# Shaping a minibinder against a DUF4440 domain-containing protein

The target is a DUF4440 domain-containing protein from Actinomycetes.

Target sequence: MSPEAQILAGLDDMYDAFLAGDRARFDIHLDAAVTTWESGLPGLLDRARLDAMRDARSPGRPGGISRLQVDPQQVDVWGEHAVARYLLTVHPEQGEQERARVTDVLRRDGAGWRIVHHHAETRPGAWGEA

Starting binder sequence: DEELQKVLDKSKDFKRIYDFLAKEFGKKEARKTILKMNKKAEKNGGVARNGAPNPTAFPFFWPQ

A model of the two together, with the target as the first chain:
């Protein structure tokens, strides 16, 4: 399996783990020092801040989402480092879907790939308006 | 601040997220962020009441 295919399969597993509420399975895909920049948050979260925010939320599987859809745009691999650029579509059980542009920076770690940085931005308004 | 307090009173998760954001980024940024998140969650069926805002930007894609 190519590195690109391994990365995309890992993303699919990670988002399936999210829907299942399985933090341990989700976290297999994260570097111990991952940083995230989430749409709507004022600044970068390091791993400690990300974990503090995750710990603040109620336990269990997230409600109201029926599907998380990854549409790859480009995956670049340079040896043991990679960048995955994709669209993430959130399909709610009720209401309108939401789409984010996501850039994940990854590093190979043994048998798999771990995200070292995740940047997600929802678009303002409809596609093509901004 | 009645608008913010209504949101915090109805959602334990929003209250916890607000407290985190206020500590890390200040009350002004925390208020703006929480009200924006709530507005989006209400558009998607109001699951914000159980603390899991319905389809919004991260951090709500990271499981607990």
């Amino acid at each position: 399996m190519s590195p690109e295919a391994q990365i995309l399969a890992g993303l699919d597993d990670m988002y399936d783990a999210f829907l299942a509420g399985d933090r341990a399975r989700f976290d297999i895909h994260l570097d111990a020092a991952v940083t995230t920049w989430e749409s709507g948050l004022p600044g970068l979260l390091d791993r400690a801040r990300l974990d503090a925010m995750r710990d603040a939320r109620s336990p269990g599987r997230p409600g109201g989402i029926s599907r998380l859809q990854v549409d790859p745009q480009q995956v670049d691999v340079w040896g043991e480092h990679a960048v995955a650029r994709y669209l993430l579509t959130v399909h709610p059980e009720q209401g309108e879907q939401e789409r984010a542009r996501v850039t994940d920076v990854l590093r190979r770690d043994g048998a798999g790939w771990r995200i070292v940085h995740h940047h997600a931005e929802t678009r303002p308004g409809a596609w093509g308006e901004a | 601040d009645e608008e913010l307090q209504k949101v915090l009173d109805k959602s334990k998760d929003f209250k916890r997220i607000y407290d985190f954001l206020a500590k890390e980024f200040g009350k002004k940024e925390a208020r703006k962020t929480i009200l924006k998140m709530n507005k989006k969650a209400e558009k998607n069926g109001g699951v914000a009441r159980n603390g899991a805002p319905n389809p919004t930007a991260f951090p709500f894609f990271w499981p607990q």

All structures and outcomes here are computed predictions, untested by experiment.

## 1. D13G/E24I/N54R/F61Y

If we introduce D13G/E24I/N54R/F61Y, should we expect the binder to improve?

Result: No, expect a decline. The variant cannot be placed reliably on the target. In the starting binder, D13 hydrogen-bonds to target S58, E24 forms a salt bridge with target R49, and F61 rests against target F18, L88 and V90. Disturbing any of these could be responsible.

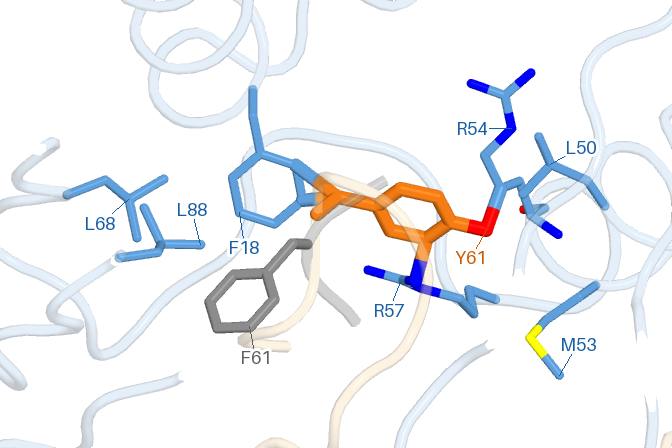
Binder F61Y, old side chain gray and new orange, with target residues including F18, L68 and L88 in blue. Throughout, dashed lines are the polar contacts of just the one model drawn; the discussion ignores those that don't recur across predictions.

## 2. N44L/G45Y/P55W/P63L

Does N44L/G45Y/P55W/P63L do anything to predicted binding?

Result: Not really, it's neutral. The binder shifts, and its L44 reaches target W127, but its W62 loses a hydrogen bond to target E38. Binder L63 only grazes the target, whereas proline nestled against it. Gains and losses may cancel, and the start remains the running best.

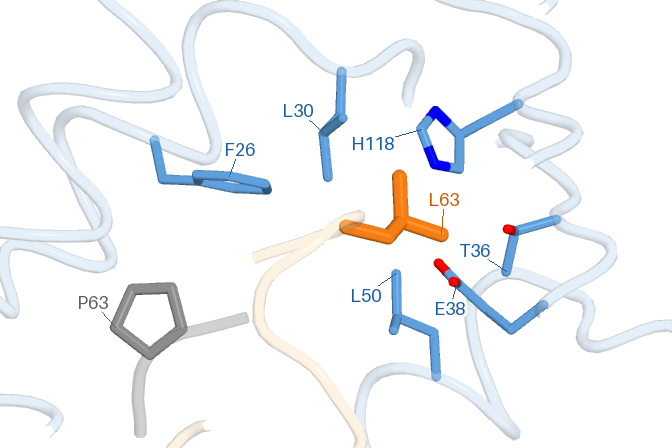
Binder P63L with target F26, E38 and L50, the old binder overlaid on the new pose.

## 3. E24Q/N44E/G45D/F61W

How should we rate E24Q/N44E/G45D/F61W: helps, hurts or neutral?

Result: It hurts predicted binding. No dependable bound arrangement emerges. The substitutions remove the charge facing target R49, add acids near target Q94, and enlarge a ring lying against hydrophobic target residues. Their effects cannot be separated here.

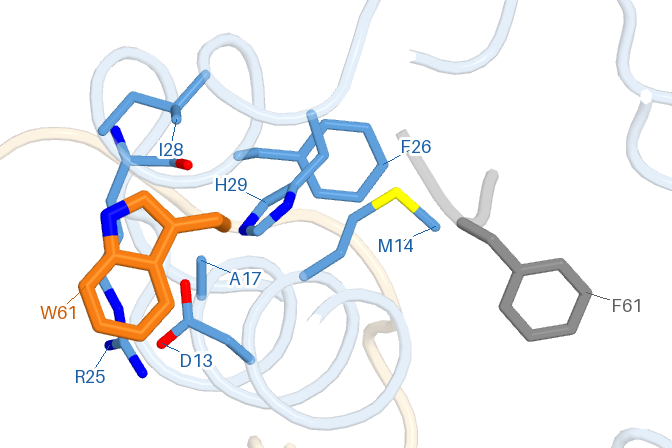
Binder F61W overlaid on the earlier pose, with target M14, F26 and H29.

## 4. L21D

Should we expect L21D to improve the binder?

Result: No, expect a decline. L21, in the binder's second helix, touches target L41, and with aspartate the binder's position becomes uncertain. A charge beside leucine probably gives up water without finding a polar partner.

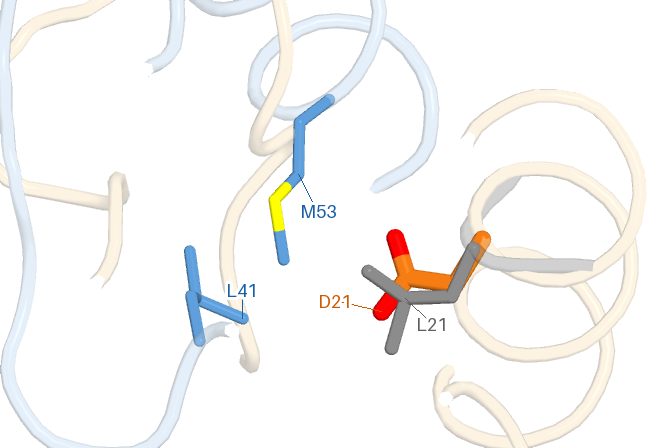
Binder L21D overlaid on the earlier pose, with target L41 and M53.

## 5. Q64M

Does Q64M change predicted binding at all?

Result: Not really. The binder's terminal glutamine hydrogen-bonds to the backbone of target R57 and S58, while methionine finds no lasting partner. As the pose moves, binder F61 trades target F18, L88 and V90 for E38 and M53, perhaps compensating. The substitution is not kept.

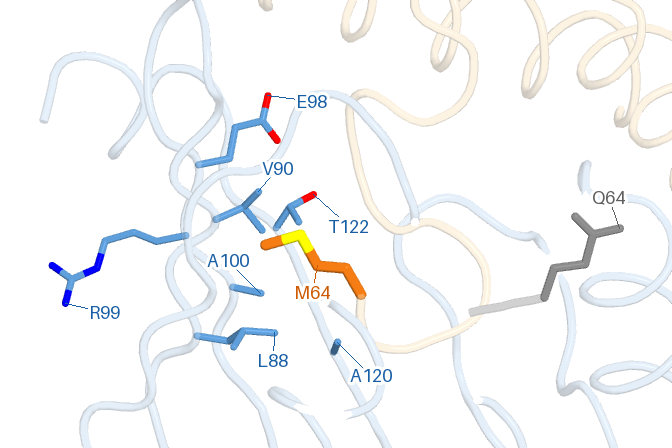
Binder Q64M with target L88, V90 and E98, the old binder overlaid on the new pose.

## 6. E24R/T56S/A57L/F58W

Is E24R/T56S/A57L/F58W helpful, harmful or neutral?

Result: Harmful, by prediction. The complex has no convincing arrangement. The three binder loop residues had little contact to lose, while arginine at 24 would face the like charge of target R49. Repulsion is plausible, but so is crowding from the bulkier loop.

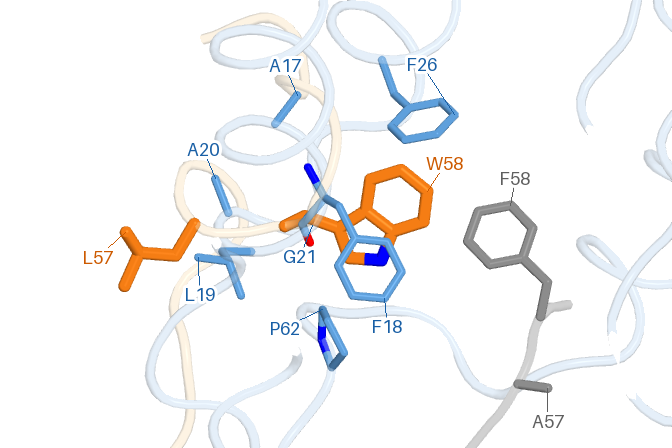
Binder A57L/F58W overlaid on the earlier pose, with target F18, F26 and P62.

## 7. E24Q

If we introduce E24Q alone, should we expect improvement?

Result: No, expect a decline. Glutamine keeps roughly glutamate's shape but cannot form the salt bridge to target R49, and the binder loses its reliable placement. The charge therefore seems important, and its loss may have contributed in steps 1, 3 and 6.

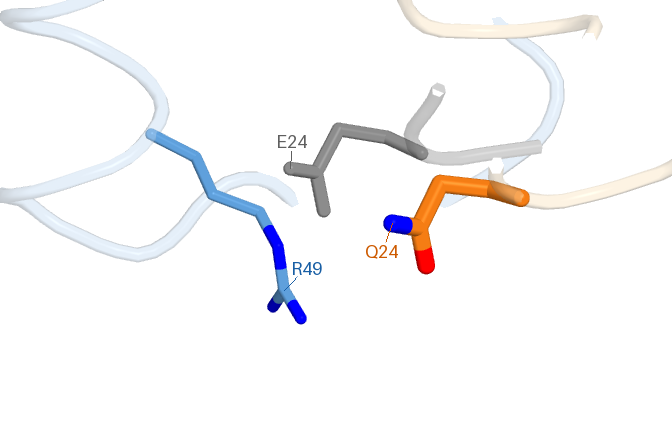
Binder E24Q overlaid on the earlier pose, with target R49.

## 8. P53L/F61V/P63I/Q64Y

Does P53L/F61V/P63I/Q64Y do anything to binding?

Result: Yes, it greatly strengthens predicted binding and becomes the running best. In a shifted pose, binder I63 lies against target E38, L41, L50 and M53, while binder Y64 meets target F18, R57 and P62. The smaller binder V61 retains target F18 and V90, and binder L53 makes no persistent contact.

The tail seems to fit this largely hydrophobic surface better, although no single substitution can take the credit.

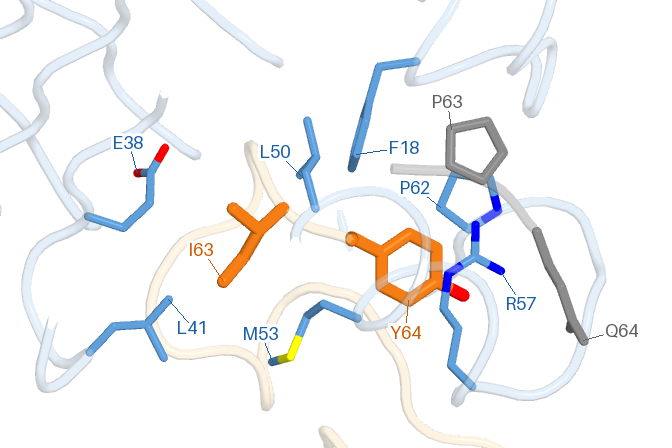
Binder P63I/Q64Y with target F18, L41, M53 and R57, the old binder overlaid on the new pose.

## 9. F60S

How does F60S rate: helps, hurts or neutral?

Result: It helps predicted binding and is carried forward. Binder F60 touched a broad target patch including L88, A100 and the acids E38 and E98. Serine instead hydrogen-bonds to target E38, and binder W62 gains target I115. A small hydroxyl may suit these acidic neighbours better than a greasy ring.

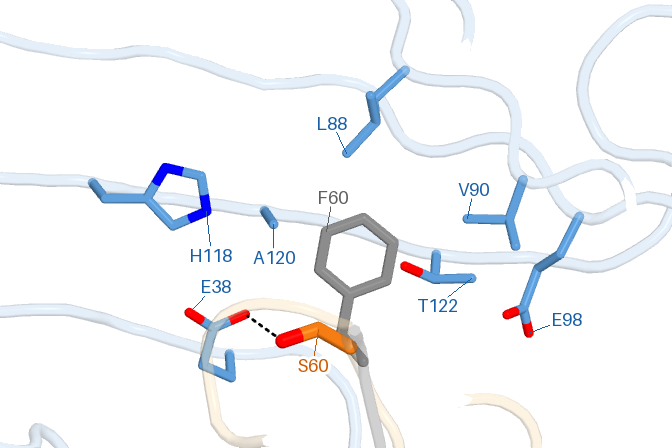
Binder F60S with target E38, L88 and E98.

## 10. Y64N

Would we expect a better binder from Y64N?

Result: No, expect a steep decline. Asparagine still touches target F18 but gives up tyrosine's packing against target R57 and P62. The short amide is probably unable to span that surface.

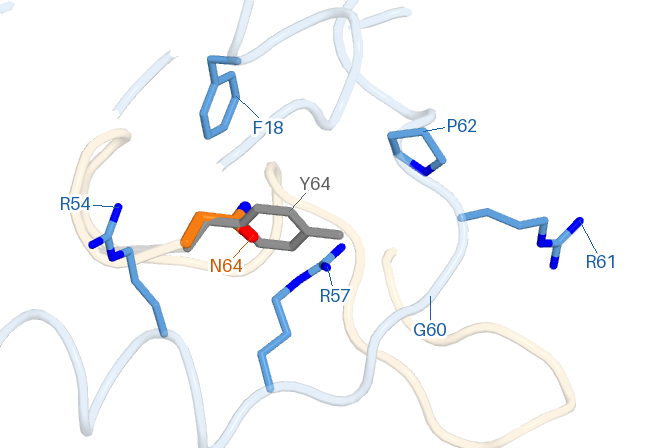
Binder Y64N with target F18, R57 and P62.

## 11. I63V

Does I63V affect binding at all?

Result: Yes, it strengthens predicted binding and joins the running best. Valine keeps target E38 and M53 but releases target L41, which binder P59 now touches. Trimming one carbon may let the loop settle more comfortably.

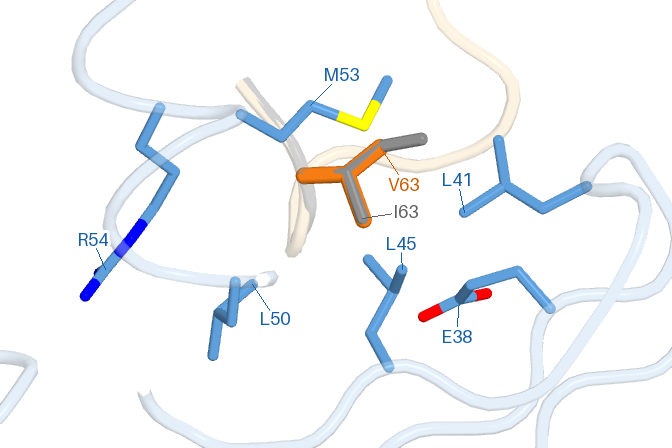
Binder I63V with target E38, L41 and M53.

## 12. Y64M

Does Y64M help, hurt or make no difference?

Result: It hurts predicted binding badly. Methionine retains target F18 and the backbone hydrogen bond to target R57, yet loses packing against target R57 and P62. With both asparagine and methionine falling short, tyrosine's broad ring appears to matter more than hydrophobicity alone.

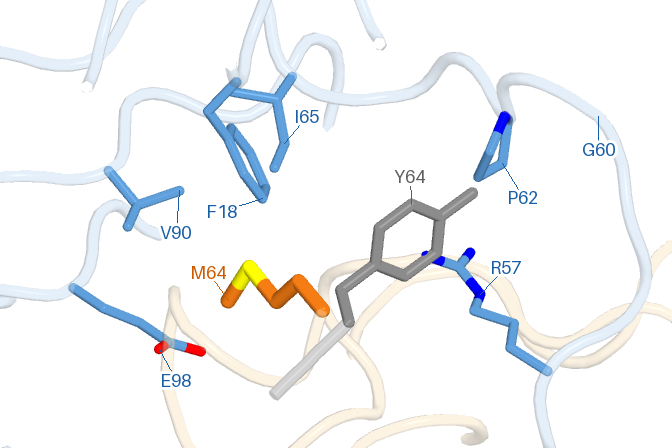
Binder Y64M with target F18, R57 and P62.

## 13. D13S

If we introduce D13S, should the binder improve?

Result: No, expect a large decline. Binder D13 lies against target R57 and hydrogen-bonds to both the backbone and side chain of target S58. Serine merely brushes S58, probably lacking the reach and charge to hold this target loop.

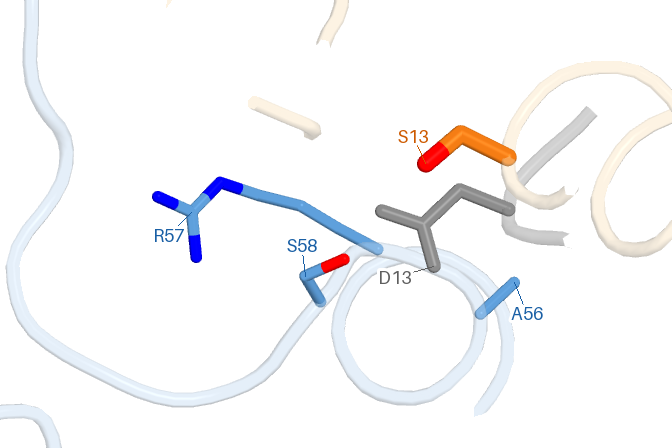
Binder D13S with target A56, R57 and S58.

## 14. P59Y

Does P59Y make any difference to binding?

Result: Yes, it sharply weakens predicted binding. Proline contacts target G40 and L41, whereas tyrosine keeps only G40, and binder F58 loses target R57. These modest changes hardly explain so large a drop; proline's rigidity may also shape the binder loop.

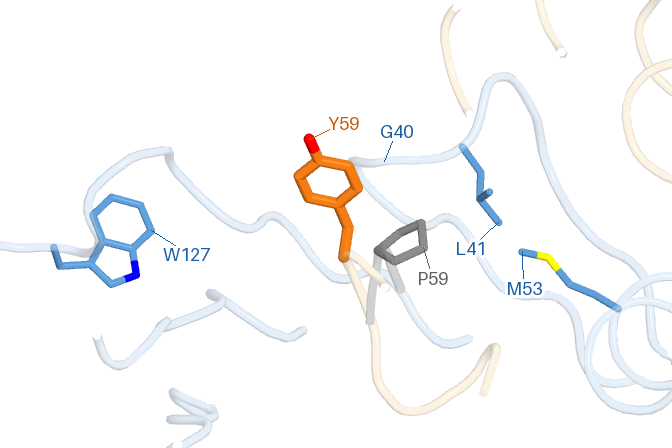
Binder P59Y with target G40, L41 and M53.

## 15. D13L/I17V/F20L/E29D

How should we rate D13L/I17V/F20L/E29D: helps, hurts or neutral?

Result: It hurts predicted binding greatly. Binder L13 loses the hydrogen bonds to target S58, and binder L20 loses phenylalanine's contact with target R49. Binder V17 stays marginal, and D29 still meets target P42. Step 13 makes position 13 a suspect, though leucine there is not tested alone.

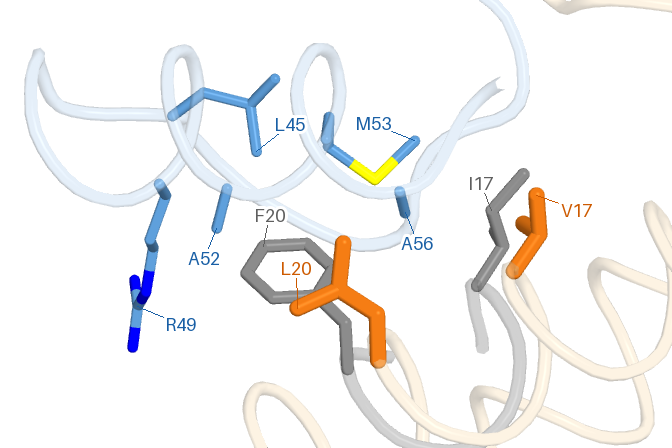
Binder I17V/F20L with target R49, A52 and M53.

## 16. F25M

Does F25M do anything to binding?

Result: Yes, it weakens predicted binding severely. Binder F25 covers target P42, G43 and L45, while methionine reaches only P42. The binder repositions, and its D13 loses the hydrogen bonds to target S58, suggesting that the ring helps seat the whole second helix.

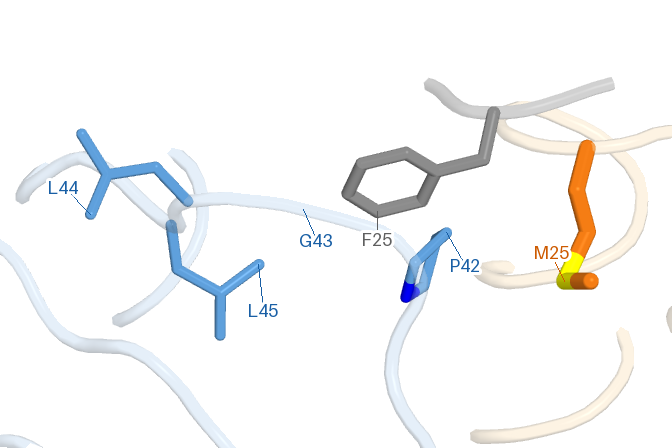
Binder F25M with target P42, G43 and L45.

## What this target wants

The best design overall comes from step 11. It carries P53L/F60S/F61V/P63V/Q64Y and is predicted to bind far better than the start, with a confidently modelled interface.

Final binder sequence: DEELQKVLDKSKDFKRIYDFLAKEFGKKEARKTILKMNKKAEKNGGVARNGALNPTAFPSVWVY

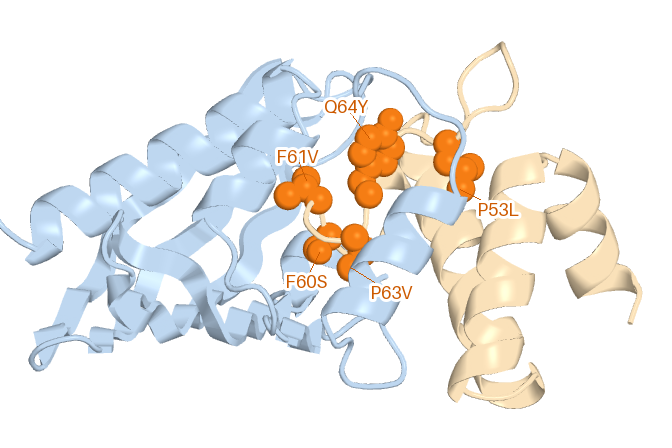
The final complex, target pale blue and binder pale orange, with side chains that differ from the start as orange spheres.

On the binder's second helix, the predictions favor aspartate at 13 to hydrogen-bond with target S58, glutamate at 24 to pair with target R49, and phenylalanine at 25 to cover the target loop around P42. Binder F20 adds packing against target R49, A52 and M53, though it is never varied alone.

In the binder's tail, they favor proline at 59, a small hydrogen-bonding residue at 60 for target E38, compact valine at 63, and tyrosine at 64 across target F18, R57 and P62. Binder V61 touches target Y15 and F18, and binder W62 sits among target M14, Y15, F26 and H118, but neither is tested in isolation.

The predictions argue against removing the binder's acids at 13 and 24, replacing its rings at 25 and 64 with flexible chains, putting tyrosine at 59 or, judging from the starting design, placing an acid at 21. Extra bulk is no guarantee of a better fit: at binder positions 60 and 63, they prefer serine to phenylalanine and valine to isoleucine.